# Side-chain substitutions in a minibinder against the Sui m 13 allergen

The starting design is an 82-residue minibinder that rests several strands, a helix and its C-terminal loop against the Sui m 13 allergen.

Target sequence: MAQFEGKYKHDRDENFEAFLEKIGTNFVMRKMASKAKPSIEVKIEGDTWTVQVVAAVKTVTMKFKLGEETEIDTQDGKIKVIFGLEGNKLTQRPADTQNSKAVLVEREFTGEGINQKMTHLSSGAVGMRCFVRA

Starting binder sequence: QKAKLIKEKIFYVKDSDGDKYKFLIELFEDPGKLVITIENENGRKAREIFDFDEEEFPELLKENFPEILLKLAKAFSHIFTF

A model of the two together, with the target as the first chain:
Amino acid sequence: MAQFEGKYKHDRDENFEAFLEKIGTNFVMRKMASKAKPSIEVKIEGDTWTVQVVAAVKTVTMKFKLGEETEIDTQDGKIKVIFGLEGNKLTQRPADTQNSKAVLVEREFTGEGINQKMTHLSSGAVGMRCFVRA
Amino acid sequence: QKAKLIKEKIFYVKDSDGDKYKFLIELFEDPGKLVITIENENGRKAREIFDFDEEEFPELLKENFPEILLKLAKAFSHIFTF
Repeated sequence: MAQFEGKYKHDRDENFEAFLEKIGTNFVMRKMASKAKPSIEVKIEGDTWTVQVVAAVKTVTMKFKLGEETEIDTQDGKIKVIFGLEGNKLTQRPADTQNSKAVLVEREFTGEGINQKMTHLSSGAVGMRCFVRA
Repeated sequence: QKAKLIKEKIFYVKDSDGDKYKFLIELFEDPGKLVITIENENGRKAREIFDFDEEEFPELLKENFPEILLKLAKAFSHIFTF
């Protein structure tokens, strides 16, 4: 559990703005998101994960148990996802993979940070957000 | 040469968690800029400045300014889930 818990600060992005465009994020929101440098805080208590994305004026909290359907808020409304753990990779899988807006999120915990890969399933478009331990 | 303010708007947003924000949006030309200032209920502020190609982006934003404001209100808190 210590391998995952801690605080991580944004380091770099790859193809993030283009990924957001592919999933339908509007121009202004793409620019705001691409300039943001949030931090991520991870805590695990028993079987419950708390992942917080901390920005200047907002903290987004995801609280979940692995393997259970969890509802999250997205730009397209509330959706159901299932979080899983594959070695050092925390996966966030949409429950409905046939939805044209479905996105797979894979968070690889490298010891030095988090490599967050986001895949738009219908198009195959990929973006990266990478974080380092604070 | 100072940028010329051509549109501005203050509006208030309540996100899905019930948190409230004050948005100030300022659109400039010569050179083209979009300035967004967001203040939460605790008085904390975030400010972002977006520079544009003078010939391209200011005209787009002028045409779409009301629609942009509506979309900001709907999507704000979700941009950080990625």

The binder's strands and helix cover a helical stretch of the target containing V28, M29, K31 and M32, while binder F57 and L61 meet target F27. Binder D15, D17 and D19 form salt bridges with target K58. At the C-terminus, binder F82 sits among target F16, L20, I23, V103, V105 and M118.

All structures and verdicts here come from computation, and no affinity has been measured. Each variant is compared with the parent sequence, meaning the best design up to that point.

## D19E

Binder D19, on the second strand, forms a salt bridge with target K58. For D19E, the predicted binding verdict is neutral, and the parent sequence stays. Glutamate keeps the bridge, which suggests that the flexible lysine can meet a carboxylate at either length.

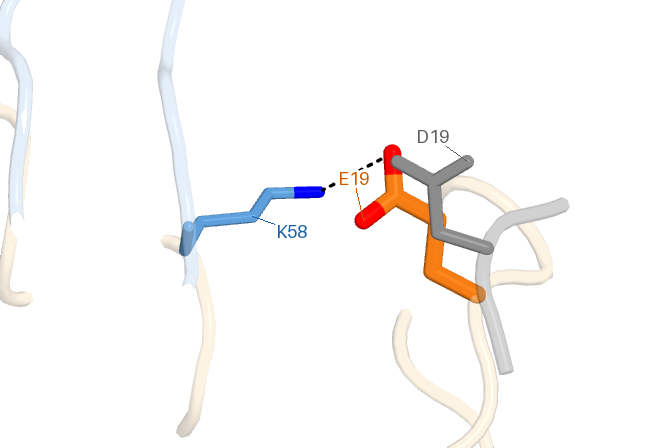
D19E beside target K58, with the old side chain in gray, the new one in orange and the target residue in blue. Only one of the repeated predictions is pictured each time, with dashes for its possible hydrogen bonds; a bond that most other predictions lack is treated as absent in the text.

## K71H + F80E

K71, in the binder's helix, only grazes target N26, while F80, in the C-terminal loop, lies against target A36 and A55. This variant is predicted to bind about as well as the parent sequence and is not retained. H71 has no steady partner, E80 keeps only A55, and binder T81 picks up target V53. That new contact may offset the lost ring, but the substitutions cannot be judged separately.

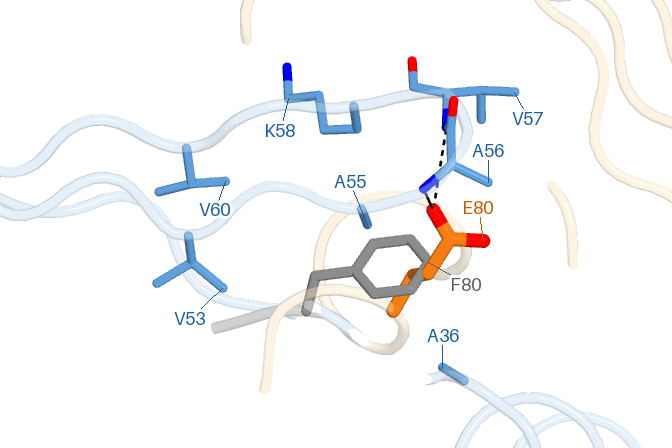
F80E with target A36, V53, A55, A56, V57, K58 and V60.

## F76Y

Binder F76, just past the helix, rests on target M32 and V57. In the modelled complex, F76Y binds about as favorably as the parent sequence, which stands. Tyrosine keeps both partners, and binder F80 gains target V53. In this setting the hydroxyl seems to be accommodated without adding anything.

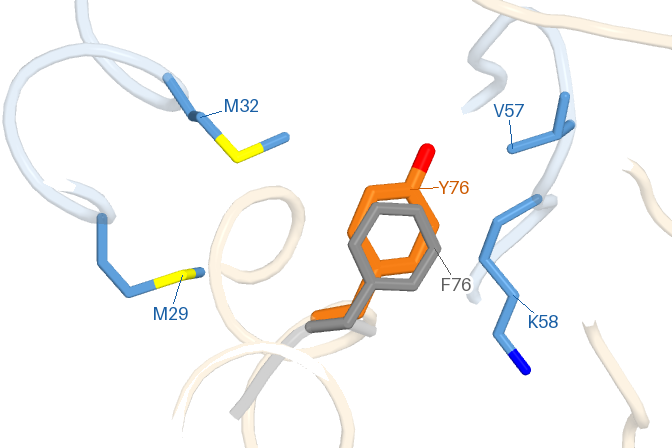
F76Y with target M29, M32, V57 and K58.

## F50L

F50, on the binder's fourth strand, lies across target K31, M32 and K35. The predicted verdict on F50L is favorable, and it becomes the parent sequence. Leucine stays on both lysines but gives up M32, so added contact does not explain the gain. A smaller nonpolar side chain may simply fit the lysines' hydrocarbon stems more comfortably.

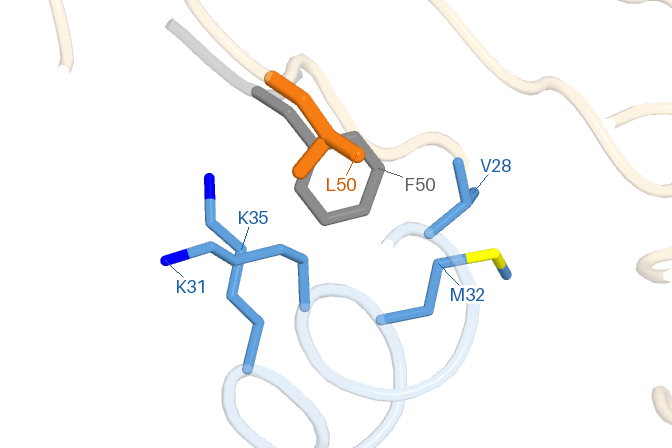
F50L with target V28, K31, M32 and K35.

## D15Y

D15, on the binder's first strand, is salt-bridged to target K58. The D15Y variant is predicted to bind less well and is dropped.

Tyrosine finds no steady partner. Binder S16 loses its hydrogen bond to target D73, and binder N40 loses one to the backbone of target V57. There are compensations: binder Y21 bonds to that backbone and leans on K58, binder I38 meets V57, and binder D17 moves away from the like charge of D73. These apparently do not make up for the lost salt bridge and hydrogen bonds.

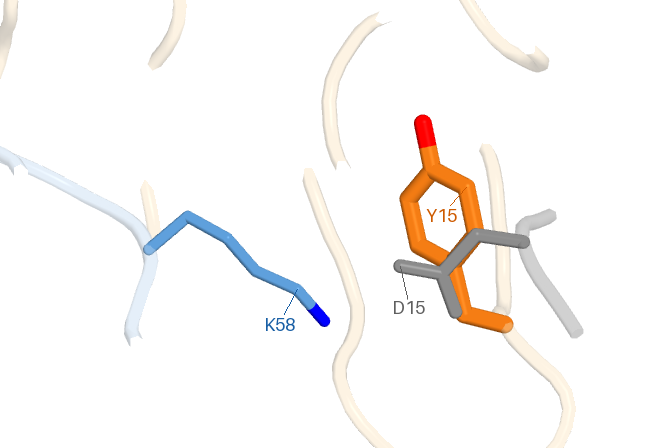
D15Y with target K58.

## H78Y

H78, in the binder's C-terminal loop, touches target D73, T74 and Q75 and hydrogen-bonds to the T74 backbone. The model has H78Y binding about as favorably as the parent sequence, so histidine stays. Tyrosine keeps T74 and Q75 and reaches target I23, but loses D73 and the hydrogen bond. This looks like an even trade of polar for nonpolar contact.

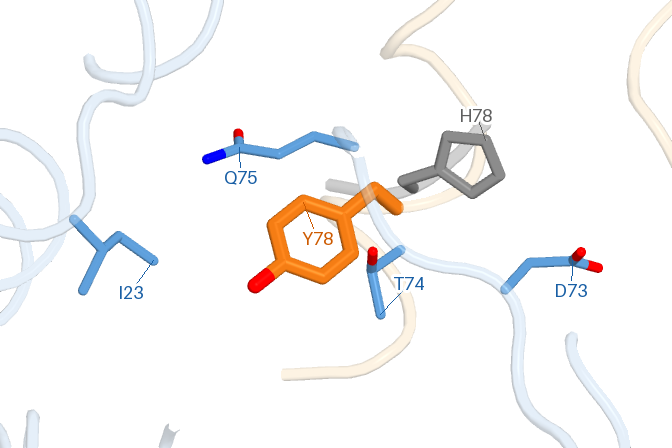
H78Y with target I23, D73, T74 and Q75.

## F82Y

The binder's terminal F82 sits among target F16, F19, L20, I23, V103 and M118. For F82Y, the computed binding verdict is neutral, and the substitution is not kept. Tyrosine exchanges F19 and L20 for target V105. Elsewhere, binder T81 gains a hydrogen bond to the backbone of target D73 as binder S16 loses its bond to that residue, and several nonpolar contacts shift. The pocket seems to accept the hydroxyl without rewarding it.

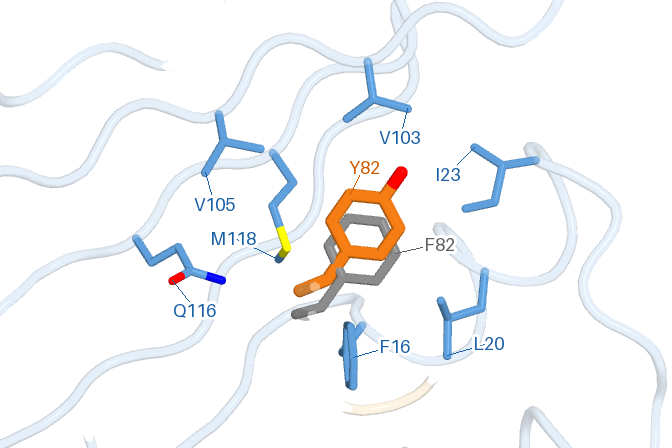
F82Y with target F16, L20, I23, V103, V105, Q116 and M118.

## A46W

A46, on the binder's fourth strand, makes only faint contact with target A56 and V57. The A46W variant is predicted to bind better and takes over as the parent sequence.

Tryptophan spans target M32, A36, A56 and V57, linking the helical stretch to the neighboring loop. Binder E48 and L50 also settle onto M32, and binder N40 onto V57, although the hydrogen bond from binder S16 to target D73 disappears. The broad ring probably covers nonpolar surface that alanine was too short to reach.

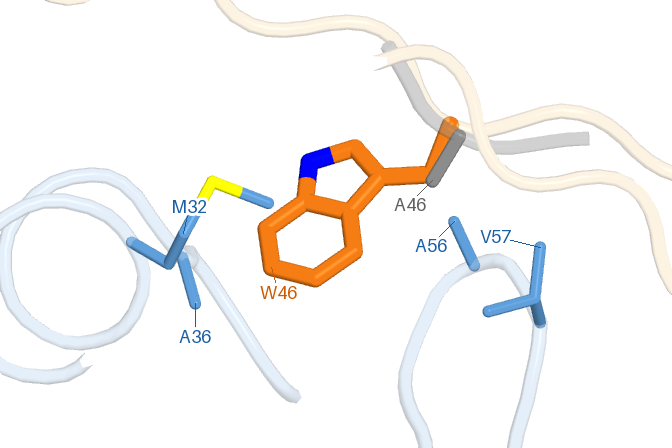
A46W with target M32, A36, A56 and V57.

## L50T

Binder L50 now contacts target K31, M32 and K35. In the modelled complex, L50T binds less favorably, so leucine stays. Threonine reaches only K31, and binder E48 also loses M32. Taken with F50L, this suggests that the position suits a medium-sized nonpolar side chain, with threonine too short or too polar.

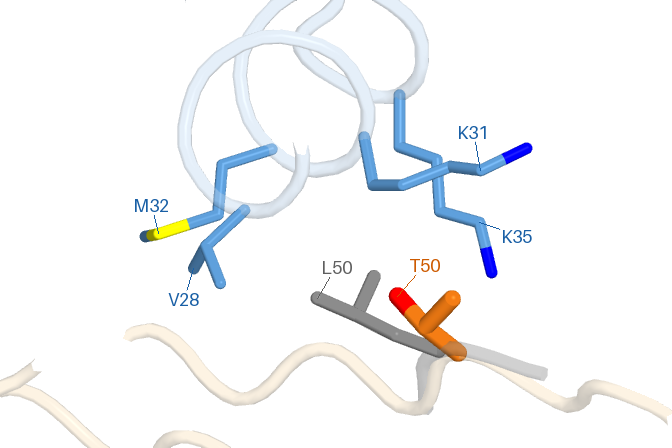
L50T with target V28, K31, M32 and K35.

## K71R + F82L

Binder K71 brushes target N26. Binder F82 contacts target F16, I23, V103 and M118 and makes a backbone hydrogen bond with target R129. The predicted verdict on K71R + F82L is neutral, and neither is carried forward. Arginine remains marginal at N26. Leucine keeps F16, M118 and the backbone bond, while binder S16 regains target D73. At least in this pairing, the pocket appears not to require an aromatic ring.

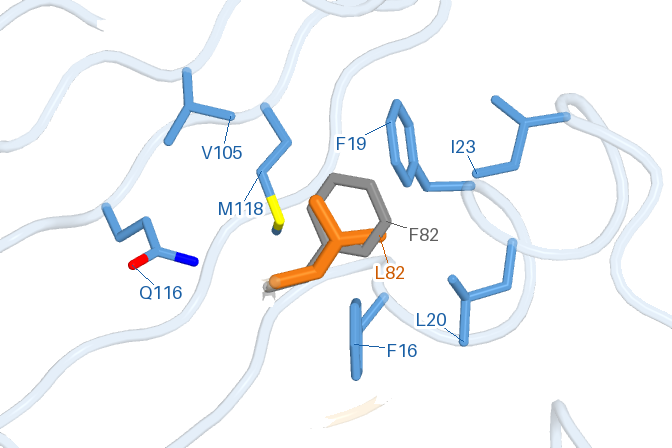
F82L with target F16, F19, L20, I23, V105, Q116 and M118.

## I49V

I49, on the binder's fourth strand, has only slight contact with target K35. The I49V variant is expected to bind about the same, leaving the parent sequence unchanged. Valine is just as peripheral, and both residues suit a strand, so the missing carbon probably matters little.

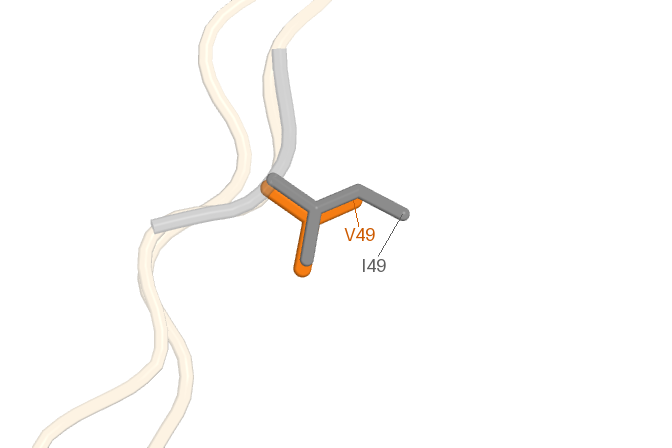
I49V, with no target residue close enough to be drawn.

## H78Y with W46 present

Binder H78 touches target D73, T74 and Q75 in a parent sequence that now includes W46. In the model, H78Y again binds about as favorably and is set aside. Tyrosine once more trades D73 for target I23, and binder S16 recovers its hydrogen bond to D73. Either ring seems adequate here.

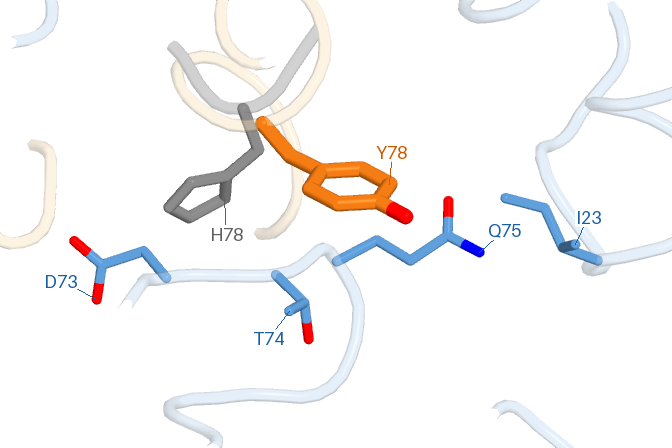
H78Y with target I23, D73, T74 and Q75.

## E48D

E48, on the binder's fourth strand, lies against target M32 and K35. For E48D, the predicted binding verdict is unfavorable, and glutamate stays. Aspartate keeps K35 but loses M32, and binder W46 loses target A36, although binder T81 gains target V60. Since the charge is unchanged, the likely cause is reach: glutamate's extra methylene helps cover the methionine.

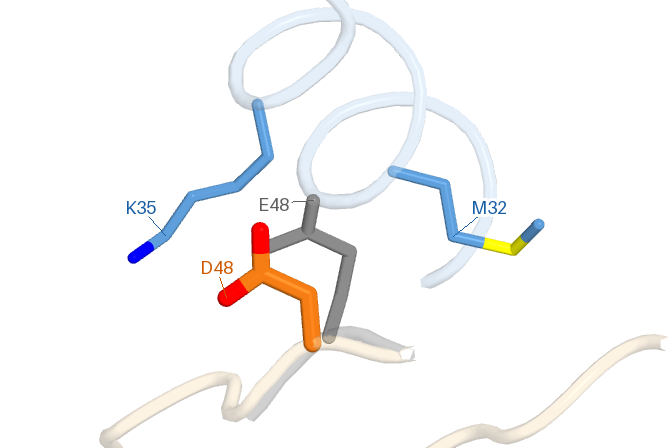
E48D with target M32 and K35.

## L72F

L72, in the binder's helix, rests on target V28 and M29. The L72F variant is predicted to bind better and becomes the parent sequence.

Phenylalanine keeps both partners and extends to target M32. Binder L69 joins in at V28 and binder S16 regains target D73, while binder F52 leaves target F27. Flexible methionine side chains fit well against aromatic rings, so fuller coverage of this nonpolar patch is a plausible explanation.

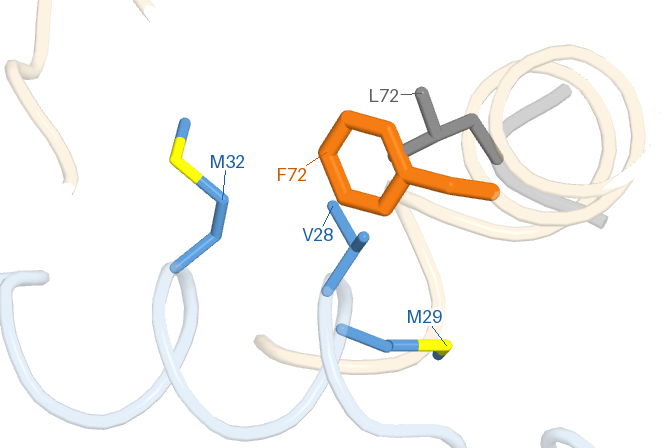
L72F with target V28, M29 and M32.

## F57N + I79M

Binder F57, in a loop, lies on target F27. Binder I79, near the C-terminus, contacts target M29, M32 and A33. In the modelled complex, F57N + I79M binds more favorably, and both substitutions enter the parent sequence.

N57 hardly reaches F27, and binder E56 leaves it too, but binder F52 and L60 move onto it. M79 keeps isoleucine's partners. Binder I68 gains target N26, while binder S16 loses its bond to target D73 and binder H78 loses side-chain contact with target Q75. The gain could come from repacking around F27, from a better fit of the unbranched methionine, or from both, since neither substitution is tested alone.

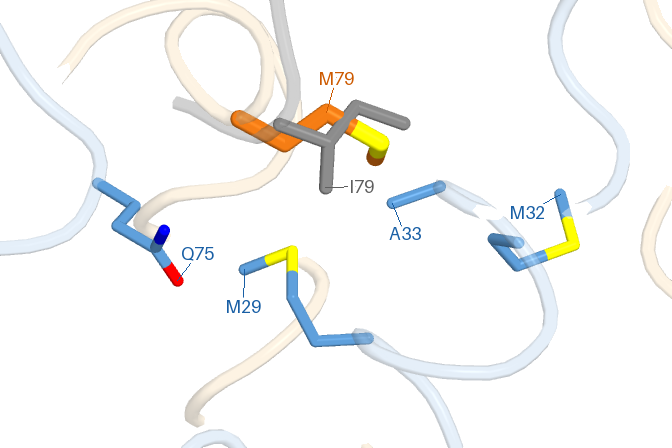
I79M with target M29, M32, A33 and Q75.

## F76Y with W46, L50, N57, F72 and M79 present

Binder F76 now rests only on target V57. This time the predicted verdict on F76Y is unfavorable, and phenylalanine stays. Tyrosine adds target K58, binder I38 gains V57, and binder S16 regains target D73. However, binder H78 loses target V60 and binder T81 loses target M62. The same substitution was neutral earlier, so the remodelled interface may have less room for the hydroxyl without shifting the C-terminal loop.

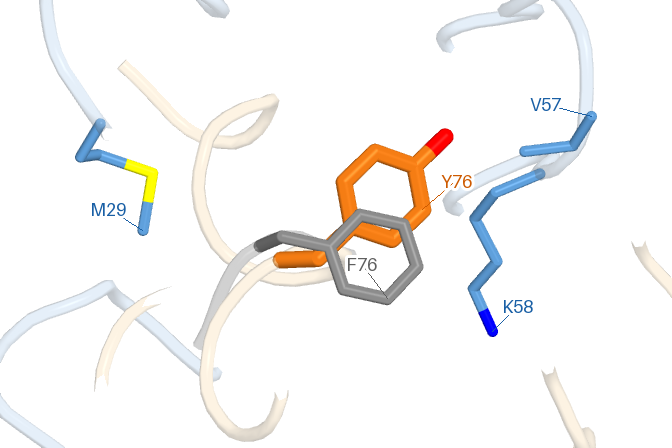
F76Y with target M29, V57 and K58.

## I6V

I6, on the binder's first strand, has no steady contact with the target. The I6V variant is predicted to bind about the same and is not adopted. Valine makes no steady contact either, as expected for a conservative change outside the interface.

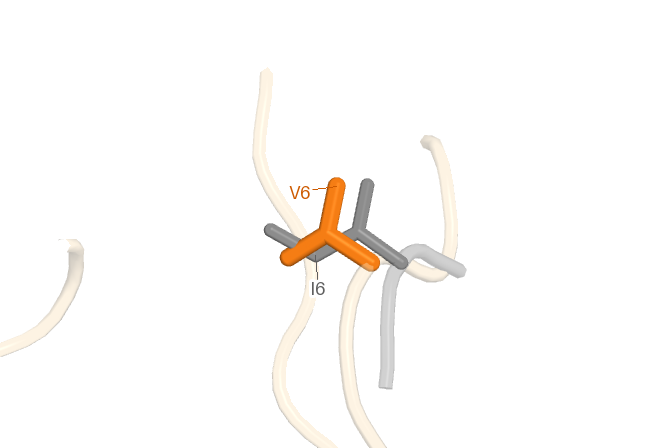
I6V, with no target residue near enough to be shown.

## The resulting design

The best design overall carries A46W + F50L + F57N + L72F + I79M. It is predicted to bind far better than the starting design, and its interface is modelled with confidence.

Final binder sequence: QKAKLIKEKIFYVKDSDGDKYKFLIELFEDPGKLVITIENENGRKWREILDFDEEENPELLKENFPEILLKFAKAFSHMFTF

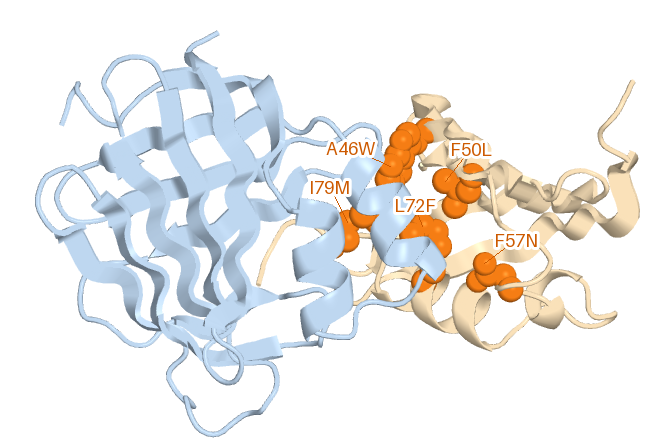
The final complex, with the target in pale blue, the binder in pale orange and the side chains that differ from the start as orange spheres.

## What this target wants from a binder

The predictions favor thorough nonpolar coverage of target M32 and its neighbors. On the binder, that means a large aromatic at 46 to span M32 and the loop at target A56 and V57, and phenylalanine at 72 over target V28, M29 and M32. Position 50 does best with leucine against target K31 and K35, and position 48 benefits from glutamate's length. Methionine at 79 and asparagine at 57 are supported only as a pair, with binder F52 and L60 covering target F27.

The models also favor keeping binder D15 in the acidic cluster around target K58, where position 19 accepts either acid. Binder F82 occupies the pocket around target F16 and M118, which tolerates tyrosine and, alongside K71R, leucine. Binder positions 6, 49 and 78 accept the replacements tried, and 71 appears peripheral.

The predictions argue against tyrosine in place of binder D15, threonine at 50, aspartate at 48, and tyrosine at 76 in the remodelled interface. That last case shows why a substitution tolerated in one parent sequence needs rechecking once its neighbors change.